Side-chain swaps in a minibinder against a bacterial DUF892 family protein

The target was a bacterial protein of the DUF892 family, modelled with this sequence: MVRTRTFQGLFLDQIRSLYSAETQLLRLLPRMTRAATLPALKQDFLNHIEDTKENLARLEELFHRLKDTPWGKHCSAMQGIVFECNGMTQANYCQSVRDAGLMAGAERIEHYETAAYGTARAFALLLQDRQSAVQLKRTLKEESTTLKLLL

Its site comprised several helical stretches and a loop. The starting design was an 88-residue minibinder: MTEEEKKKEEEKARIIEGAKQQFKDAFKKYGATGDKELLEQIAELFMKKLEESSADEAPKIYRQQEELLDIYMDNNFDEARKRLKELE

In silico complex, binder last:
Amino acid sequence: MVRTRTFQGLFLDQIRSLYSAETQLLRLLPRMTRAATLPALKQDFLNHIEDTKENLARLEELFHRLKDTPWGKHCSAMQGIVFECNGMTQANYCQSVRDAGLMAGAERIEHYETAAYGTARAFALLLQDRQSAVQLKRTLKEESTTLKLLL
Amino acid sequence: MTEEEKKKEEEKARIIEGAKQQFKDAFKKYGATGDKELLEQIAELFMKKLEESSADEAPKIYRQQEELLDIYMDNNFDEARKRLKELE
């Protein structure tokens, strides 16, 4: 029996969805790193792996403080992005075209996370949960700088 | 039922719904281009495991499902098949 009809419930669902998204991304990024050719692109994905680990840790701290758990919500939006990025890692493209496709995928990941974390932070503020809002804001800043290093 | 027991049952219900959605998405995106029979075997095992699990066990089973599906989605079907047999 799922209870998602309160505003607090909606907030928890958003945070659980982010946990699912970060978990999927953590598994995807090593595949993108191996497929990438440009050293700067590989380094960006390696940095993103570390950022994703920090994001997961922050979400786990948030759930621990709320005395709740991060599991049971599957982020279908991120799975769609993962599906497309996996296609780029496996397709028979020349190296430069594949790198461009991986960059496009990374851009989609960044924009999805910016929107999702931004919304989650707004919900935390409306709930007057300032600690959660601070934690979610830290992730927003880290995500927005990653792609600039490649362009 | 205590509030703690109610919360754990709600968590298991969420996990089951999340697991169902994950398989629905996997079949939609990978069923035609992957090893559909293997994906069906994975789904059958984990839905049975989750239905039979206690609320305390369900999160671990869900994490095992996510890991195995990631291997499957990376087209590593031999490793996925090996991991599936280890979980049976």
């Amino acid at each position: 029996m799922v209870r998602t009809r309160t505003f607090q419930g909606l907030f928890l669902d958003q945070i659980r969805s982010l946990y699912s998204a970060e978990t999927q991304l953590l598994r995807l990024l090593p595949r993108m790193t191996r497929a990438a050719t440009l050293p700067a692109l590989k380094q960006d994905f390696l940095n993103h792996i570390e950022d994703t680990k920090e994001n997961l840790a922050r979400l786990e701290e948030l759930f621990h403080r709320l005395k709740d758990t991060p599991w049971g919500k599957h982020c279908s939006a991120m799975q769609g992005i993962v599906f497309e990025c996996n296609g780029m890692t496996q397709a028979n493209y020349c190296q430069s075209v594949r790198d461009a496709g991986l960059m496009a995928g990374a851009e989609r990941i960044e924009h999805y996370e910016t929107a999702a974390y931004g919304t989650a932070r707004a919900f935390a503020l409306l709930l007057q949960d300032r600690q959660s809002a601070v934690q979610l804001k830290r992730t927003l800043k880290e995500e927005s700088t990653t792609l600039k290093l490649l362009l | 039922m205590t509030e703690e027991e109610k919360k754990k049952e709600e968590e298991k219900a969420r996990i089951i719904e999340g697991a169902k959605q994950q398989f629905k998405d996997a079949f939609k995106k990978y069923g035609a281009t992957g090893d559909k029979e293997l994906l069906e075997q994975i789904a059958e095992l984990f839905m049975k495991k989750l239905e039979e699990s206690s609320a305390d066990e369900a999160p671990k089973i869900y994490r095992q499902q996510e890991e195995l599906l990631d291997i499957y989605m990376d087209n590593n079907f031999d490793e996925a098949r090996k991991r599936l047999k280890e979980l049976e």

All structures and binding outcomes described here came from prediction, and none was measured. The binder's first helix ran along the target loop from Lys67 to His74 and on to Ser76, Gln79, Phe83 and Asn86, while its third helix met target Trp71, Arg27 and Arg31. Each step made one swap in the running best, initially the starting design, and only improvements were carried forward.

The first step, R63W, replaced a third-helix arginine that only grazed target Arg27 and Trp71. Predicted binding was reduced. The tryptophan could not be placed with confidence, so the contacts offered no explanation.

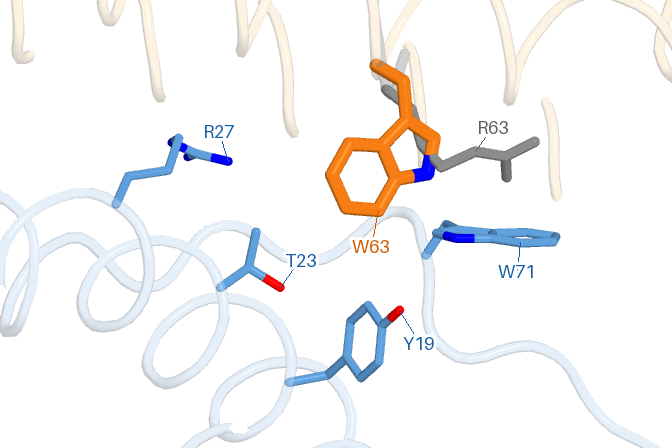
R63W is shown with the old side chain in gray, the new one in orange, and target Tyr19, Thr23, Arg27 and Trp71 in blue. Each close-up shows one of several predicted models, with close polar atoms joined by dashes; a bond that most other predictions lack is treated as absent in the text.

E10W changed a first-helix glutamate that had no consistent contact with the target. The swap was expected to hurt greatly. The tryptophan's placement was uncertain, and the cause of the loss remained unclear.

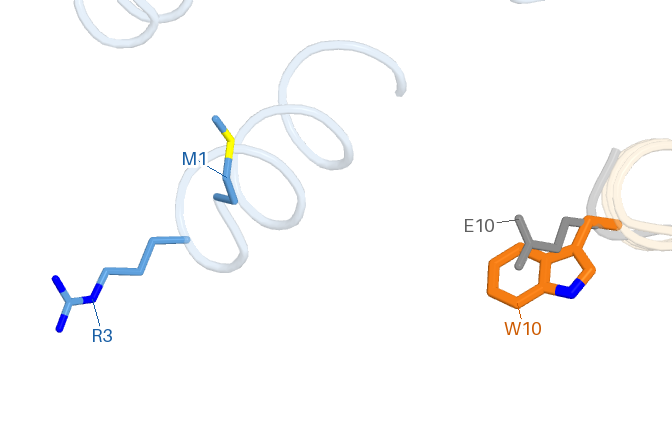
E10W is shown with target Met1 and Arg3.

Y30Q replaced a first-helix tyrosine that lay against target Phe83 and hydrogen-bonded to Asn86. Predicted binding fell. Glutamine held neither contact, and a new salt bridge from binder Asp70 to target Arg27 did not compensate. The aromatic ring probably served both to cover Phe83 and to position the hydroxyl.

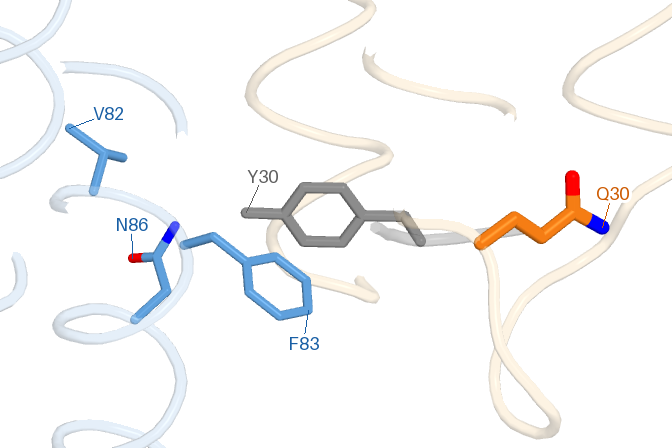
Y30Q is shown with target Val82, Phe83 and Asn86.

K29L altered the neighbouring lysine, which rested on target Phe83. Predicted binding improved, and the swap entered the running best. Leucine kept that contact and added target Gln79, suggesting that an uncharged, hydrophobic side chain better suited the surface beside the ring.

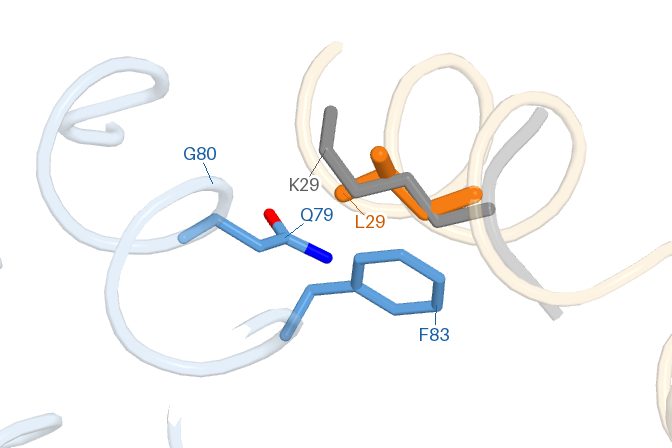
K29L is shown with target Gln79, Gly80 and Phe83.

One helical turn earlier, D25Y replaced an aspartate that hydrogen-bonded to target His74 and Ser76. This was expected to hurt. Tyrosine still touched Ser76 but made neither bond. That loss apparently outweighed new links from the backbone of binder Gln22 to target Gln79, and from binder Glu66 to target Arg27.

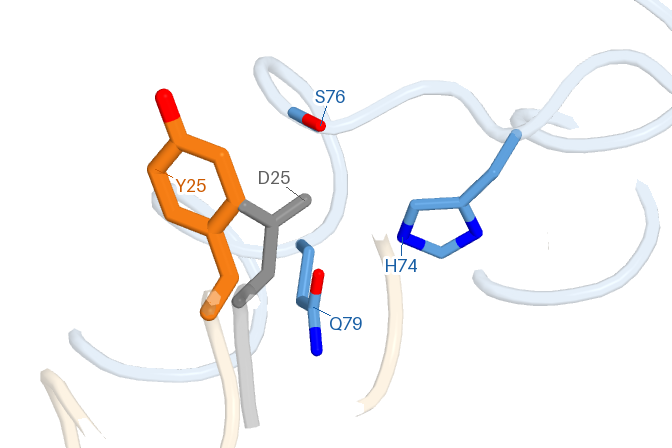
D25Y is shown with target His74, Ser76 and Gln79.

D25P exchanged the same hydrogen-bonding aspartate for proline. Predicted binding was greatly reduced. Proline leaned on target Gln79 and lacked the aspartate's bonds, although binder Gln21 and Gln22 gained hydrogen bonds. Having no backbone amide hydrogen, it may also have distorted the helix.

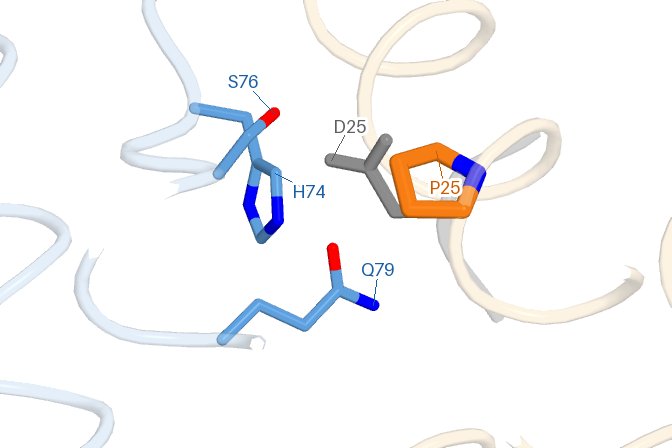
D25P is shown with target His74, Ser76 and Gln79.

A26V enlarged a first-helix alanine that just brushed target Gln79. The swap was expected to help and was kept. Valine itself made little more contact, but binder Gln21 gained a hydrogen bond to target Ser76, and binder Asp25 and Glu66 settled against target Gln79 and Arg27, respectively. The benefit was perhaps indirect, arising from how the binder's helices sat.

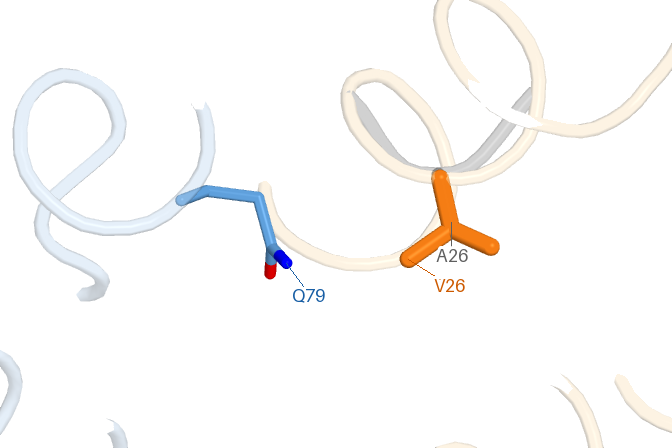
A26V is shown with target Gln79.

Near the binder's amino terminus, E3I replaced a glutamate with no lasting target contact. Predicted binding was essentially unchanged, and the swap was set aside. Isoleucine found no partner either, consistent with a position outside the interface.

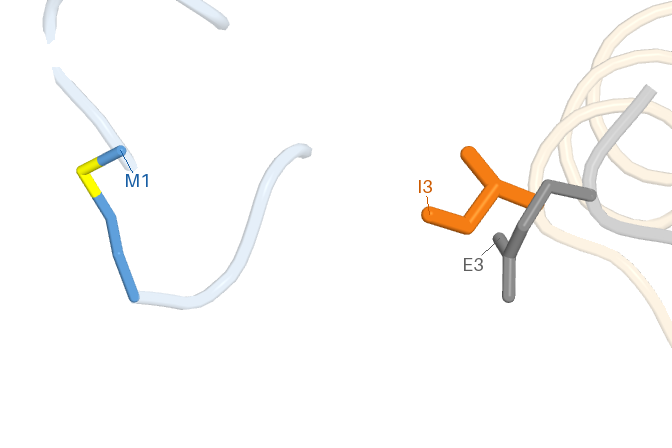
E3I is shown with target Met1.

R14K replaced a first-helix arginine that formed a salt bridge with target Asp68, hydrogen-bonded to Thr69, and lay against Gly72 and the like-charged Arg16. Predicted binding was reduced. Lysine retained only the unfavourable proximity to Arg16, while binder Glu11 left target Trp71 and sat near Asp68, another acid. Positive charge alone seemed insufficient without arginine's reach and hydrogen-bonding guanidinium group.

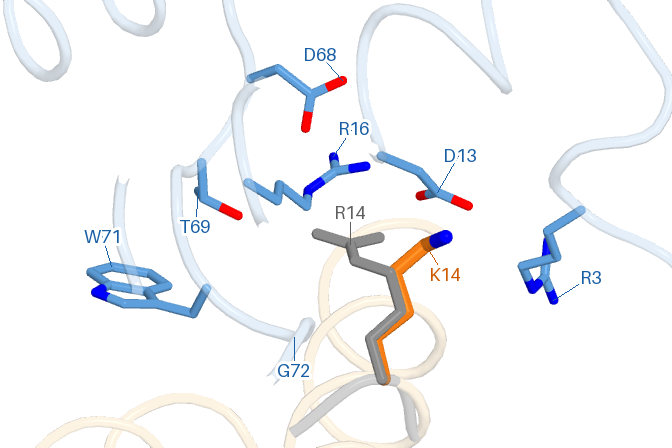
R14K is shown with target residues including Arg16, Asp68, Thr69 and Gly72.

Q21N shortened a first-helix glutamine that touched target His74 and hydrogen-bonded to Ser76. Predicted binding held about level, so glutamine stayed. Asparagine kept the His74 contact without the bond, and binder Glu66 lost its packing against target Arg27, suggesting that neither lost interaction mattered much.

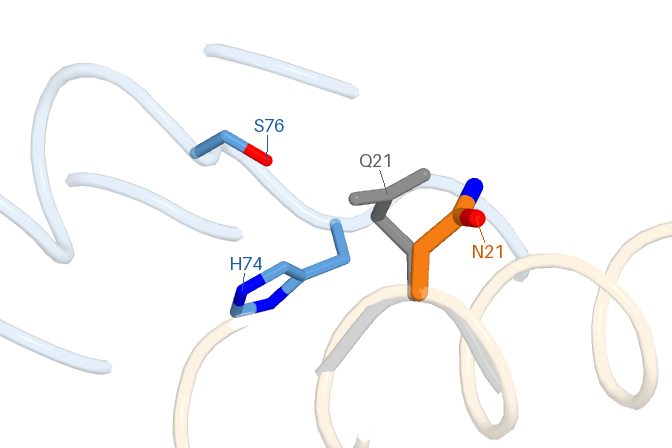
Q21N is shown with target His74 and Ser76.

L29F exchanged the leucine lying against target Gln79 and Phe83. It was expected neither to help nor to hurt, and leucine remained. Phenylalanine kept both partners and reached target Gly80, but leucine apparently already supplied the useful hydrophobic cover.

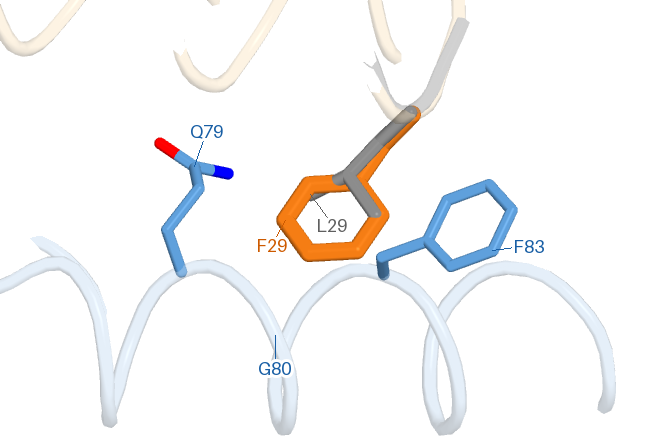
L29F is shown with target Gln79, Gly80 and Phe83.

E11M replaced a first-helix glutamate that rested against target Thr69 and Trp71. Predicted binding improved, and the swap joined K29L and A26V in the running best. Methionine touched the same residues, so the gain probably came from setting a flexible, nonpolar chain against the indole ring in place of a carboxylate that prefers water.

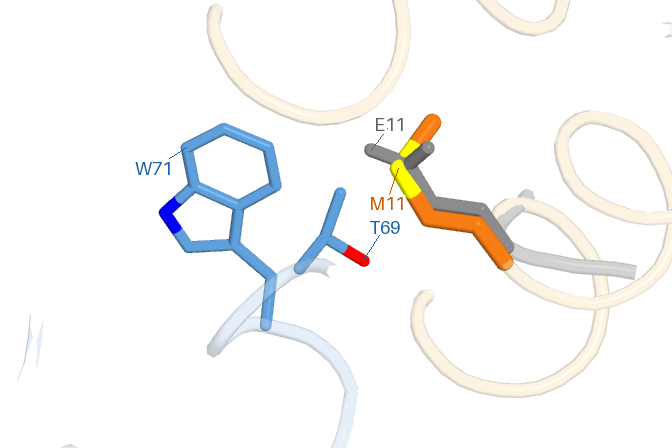
E11M is shown with target Thr69 and Trp71.

V26N changed the valine that skimmed target Gln79. The swap was expected to hurt. Asparagine made similarly faint contact, and binder Asp25 no longer rested on Gln79. A polar side chain may have supported the local packing less well.

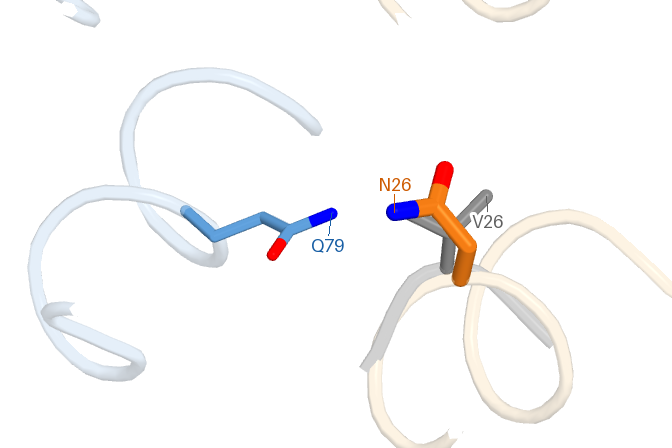
V26N is shown with target Gln79.

R14W put tryptophan in place of the arginine bonded to target Asp68 and Thr69. Predicted binding dropped sharply. The ring lay against target Arg3 and Arg16, which seemed a poor substitute for the polar bonds to the loop. The backbone of binder Met73 also lost its hydrogen bond to target Gln90.

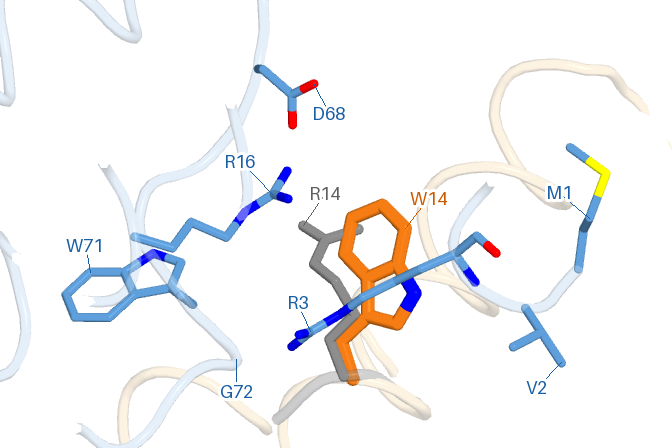
R14W is shown with target residues including Arg3, Arg16 and Asp68.

V26Y substituted tyrosine for the valine at the edge of target Gln79. Predicted binding was reduced. Tyrosine made fuller contact with Gln79, but binder Asp25 lost its own. Among shifts along the third helix, binder Arg63 approached the like-charged target Arg27, and binder Met73 lost its bond to target Gln90. The bulky ring may have altered how the binder was seated.

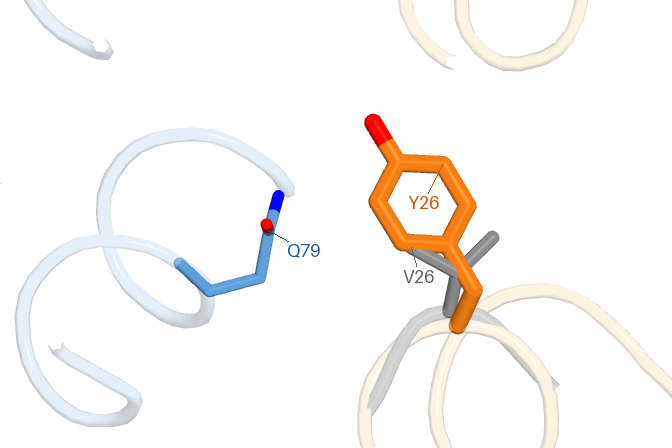
V26Y is shown with target Gln79.

R14V placed valine where arginine had engaged target Asp68 and Thr69. This was expected to hurt severely. Valine touched target Arg3 and Gly72 without either bond, and binder Met11 and Ile15 came away from target Trp71 as binder Tyr62 met it. The disturbed packing probably compounded the loss of the arginine.

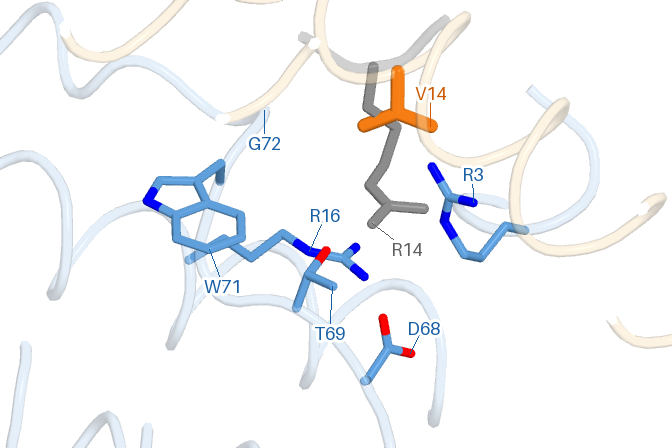
R14V is shown with target residues including Arg3, Asp68, Trp71 and Gly72.

R14A trimmed the same loop-binding arginine to a methyl group. Predicted binding declined. Alanine scarcely reached target Gly72, and hydrogen bonds from binder Asp25 to target His74 and from binder Met73 to target Gln90 disappeared. Packing around target Trp71 survived, perhaps explaining why alanine cost less than valine.

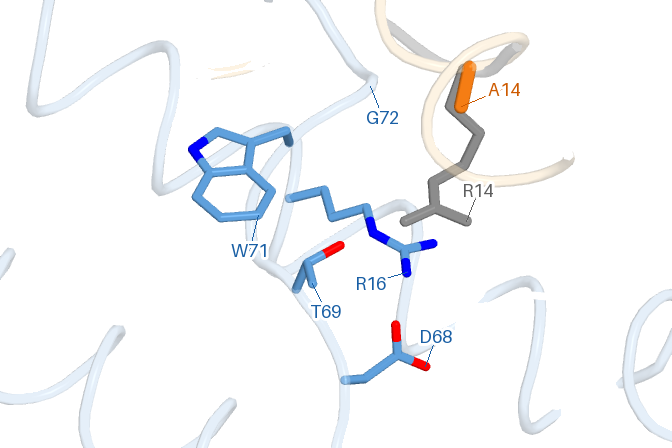
R14A is shown with target Arg16, Asp68, Thr69, Trp71 and Gly72.

I15S replaced a first-helix isoleucine that lay on target Trp71. The swap was expected to hurt. Serine only grazed target Gly72 and was probably too small and polar to cover the indole.

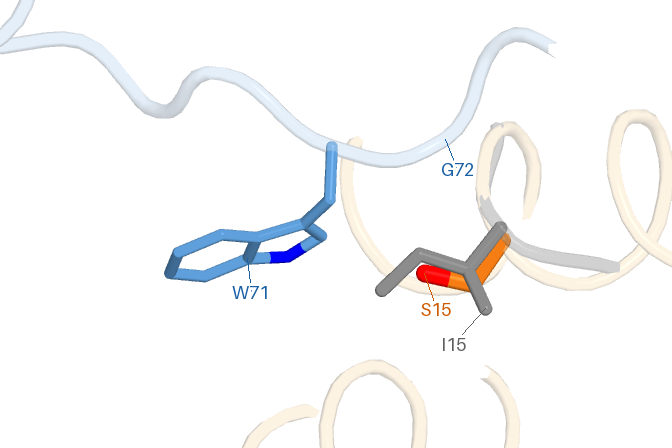
I15S is shown with target Trp71 and Gly72.

Q21E introduced a charge at the glutamine contacting target His74 and Ser76. Predicted binding was about the same, and the running best stood. Glutamate stayed against His74 without bonding to Ser76, and binder Arg14 lost its salt bridge to target Asp68. This hinted that the arginine's value extended beyond that bridge.

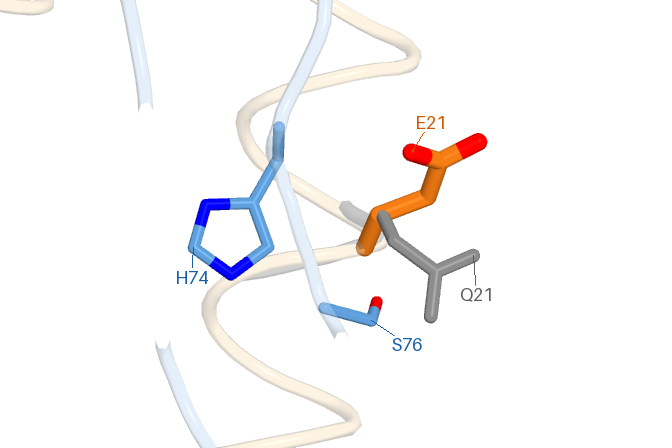
Q21E is shown with target His74 and Ser76.

The best design overall carried E11M/A26V/K29L, with a confidently modelled interface and predicted binding greatly improved over the start. Its sequence was: MTEEEKKKEEMKARIIEGAKQQFKDVFKLYGATGDKELLEQIAELFMKKLEESSADEAPKIYRQQEELLDIYMDNNFDEARKRLKELE

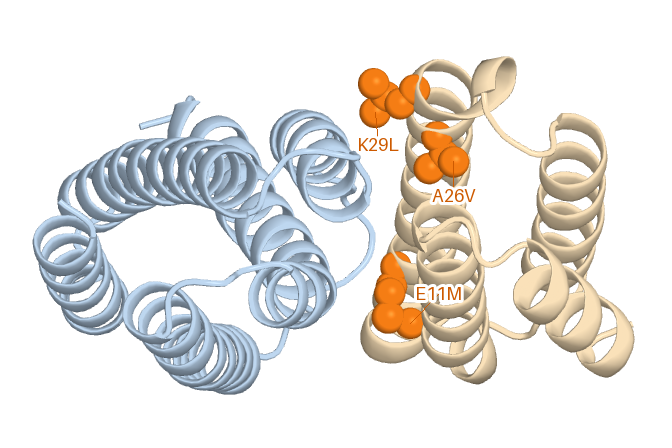
The final complex is shown with the target in pale blue, the binder in pale orange and the E11M/A26V/K29L side chains as orange spheres.

Taken together, the predictions favored hydrophobic cover for the target's aromatic residues. Target Trp71 was best served by methionine at binder position 11 and isoleucine at 15. Target Phe83 suited leucine or phenylalanine at binder position 29 and tyrosine at 30, which also bonded to target Asn86. Between these patches, the predictions favored specific polar partners: binder Arg14 for target Asp68, Thr69 and Gly72, and binder Asp25 for target His74 and Ser76. A compact, nonpolar valine did best at binder position 26, whereas positions 3 and 21 tolerated the swaps tried. Binder Glu66 and Asp70 paired with target Arg27 and Arg31, though their contribution was not tested.

The predictions disfavored replacing binder Arg14, even with lysine, or Asp25, especially with proline. They also weighed against smaller polar residues at binder positions 15 and 30, asparagine or tyrosine at 26, and tryptophan at the peripheral positions 10 and 63.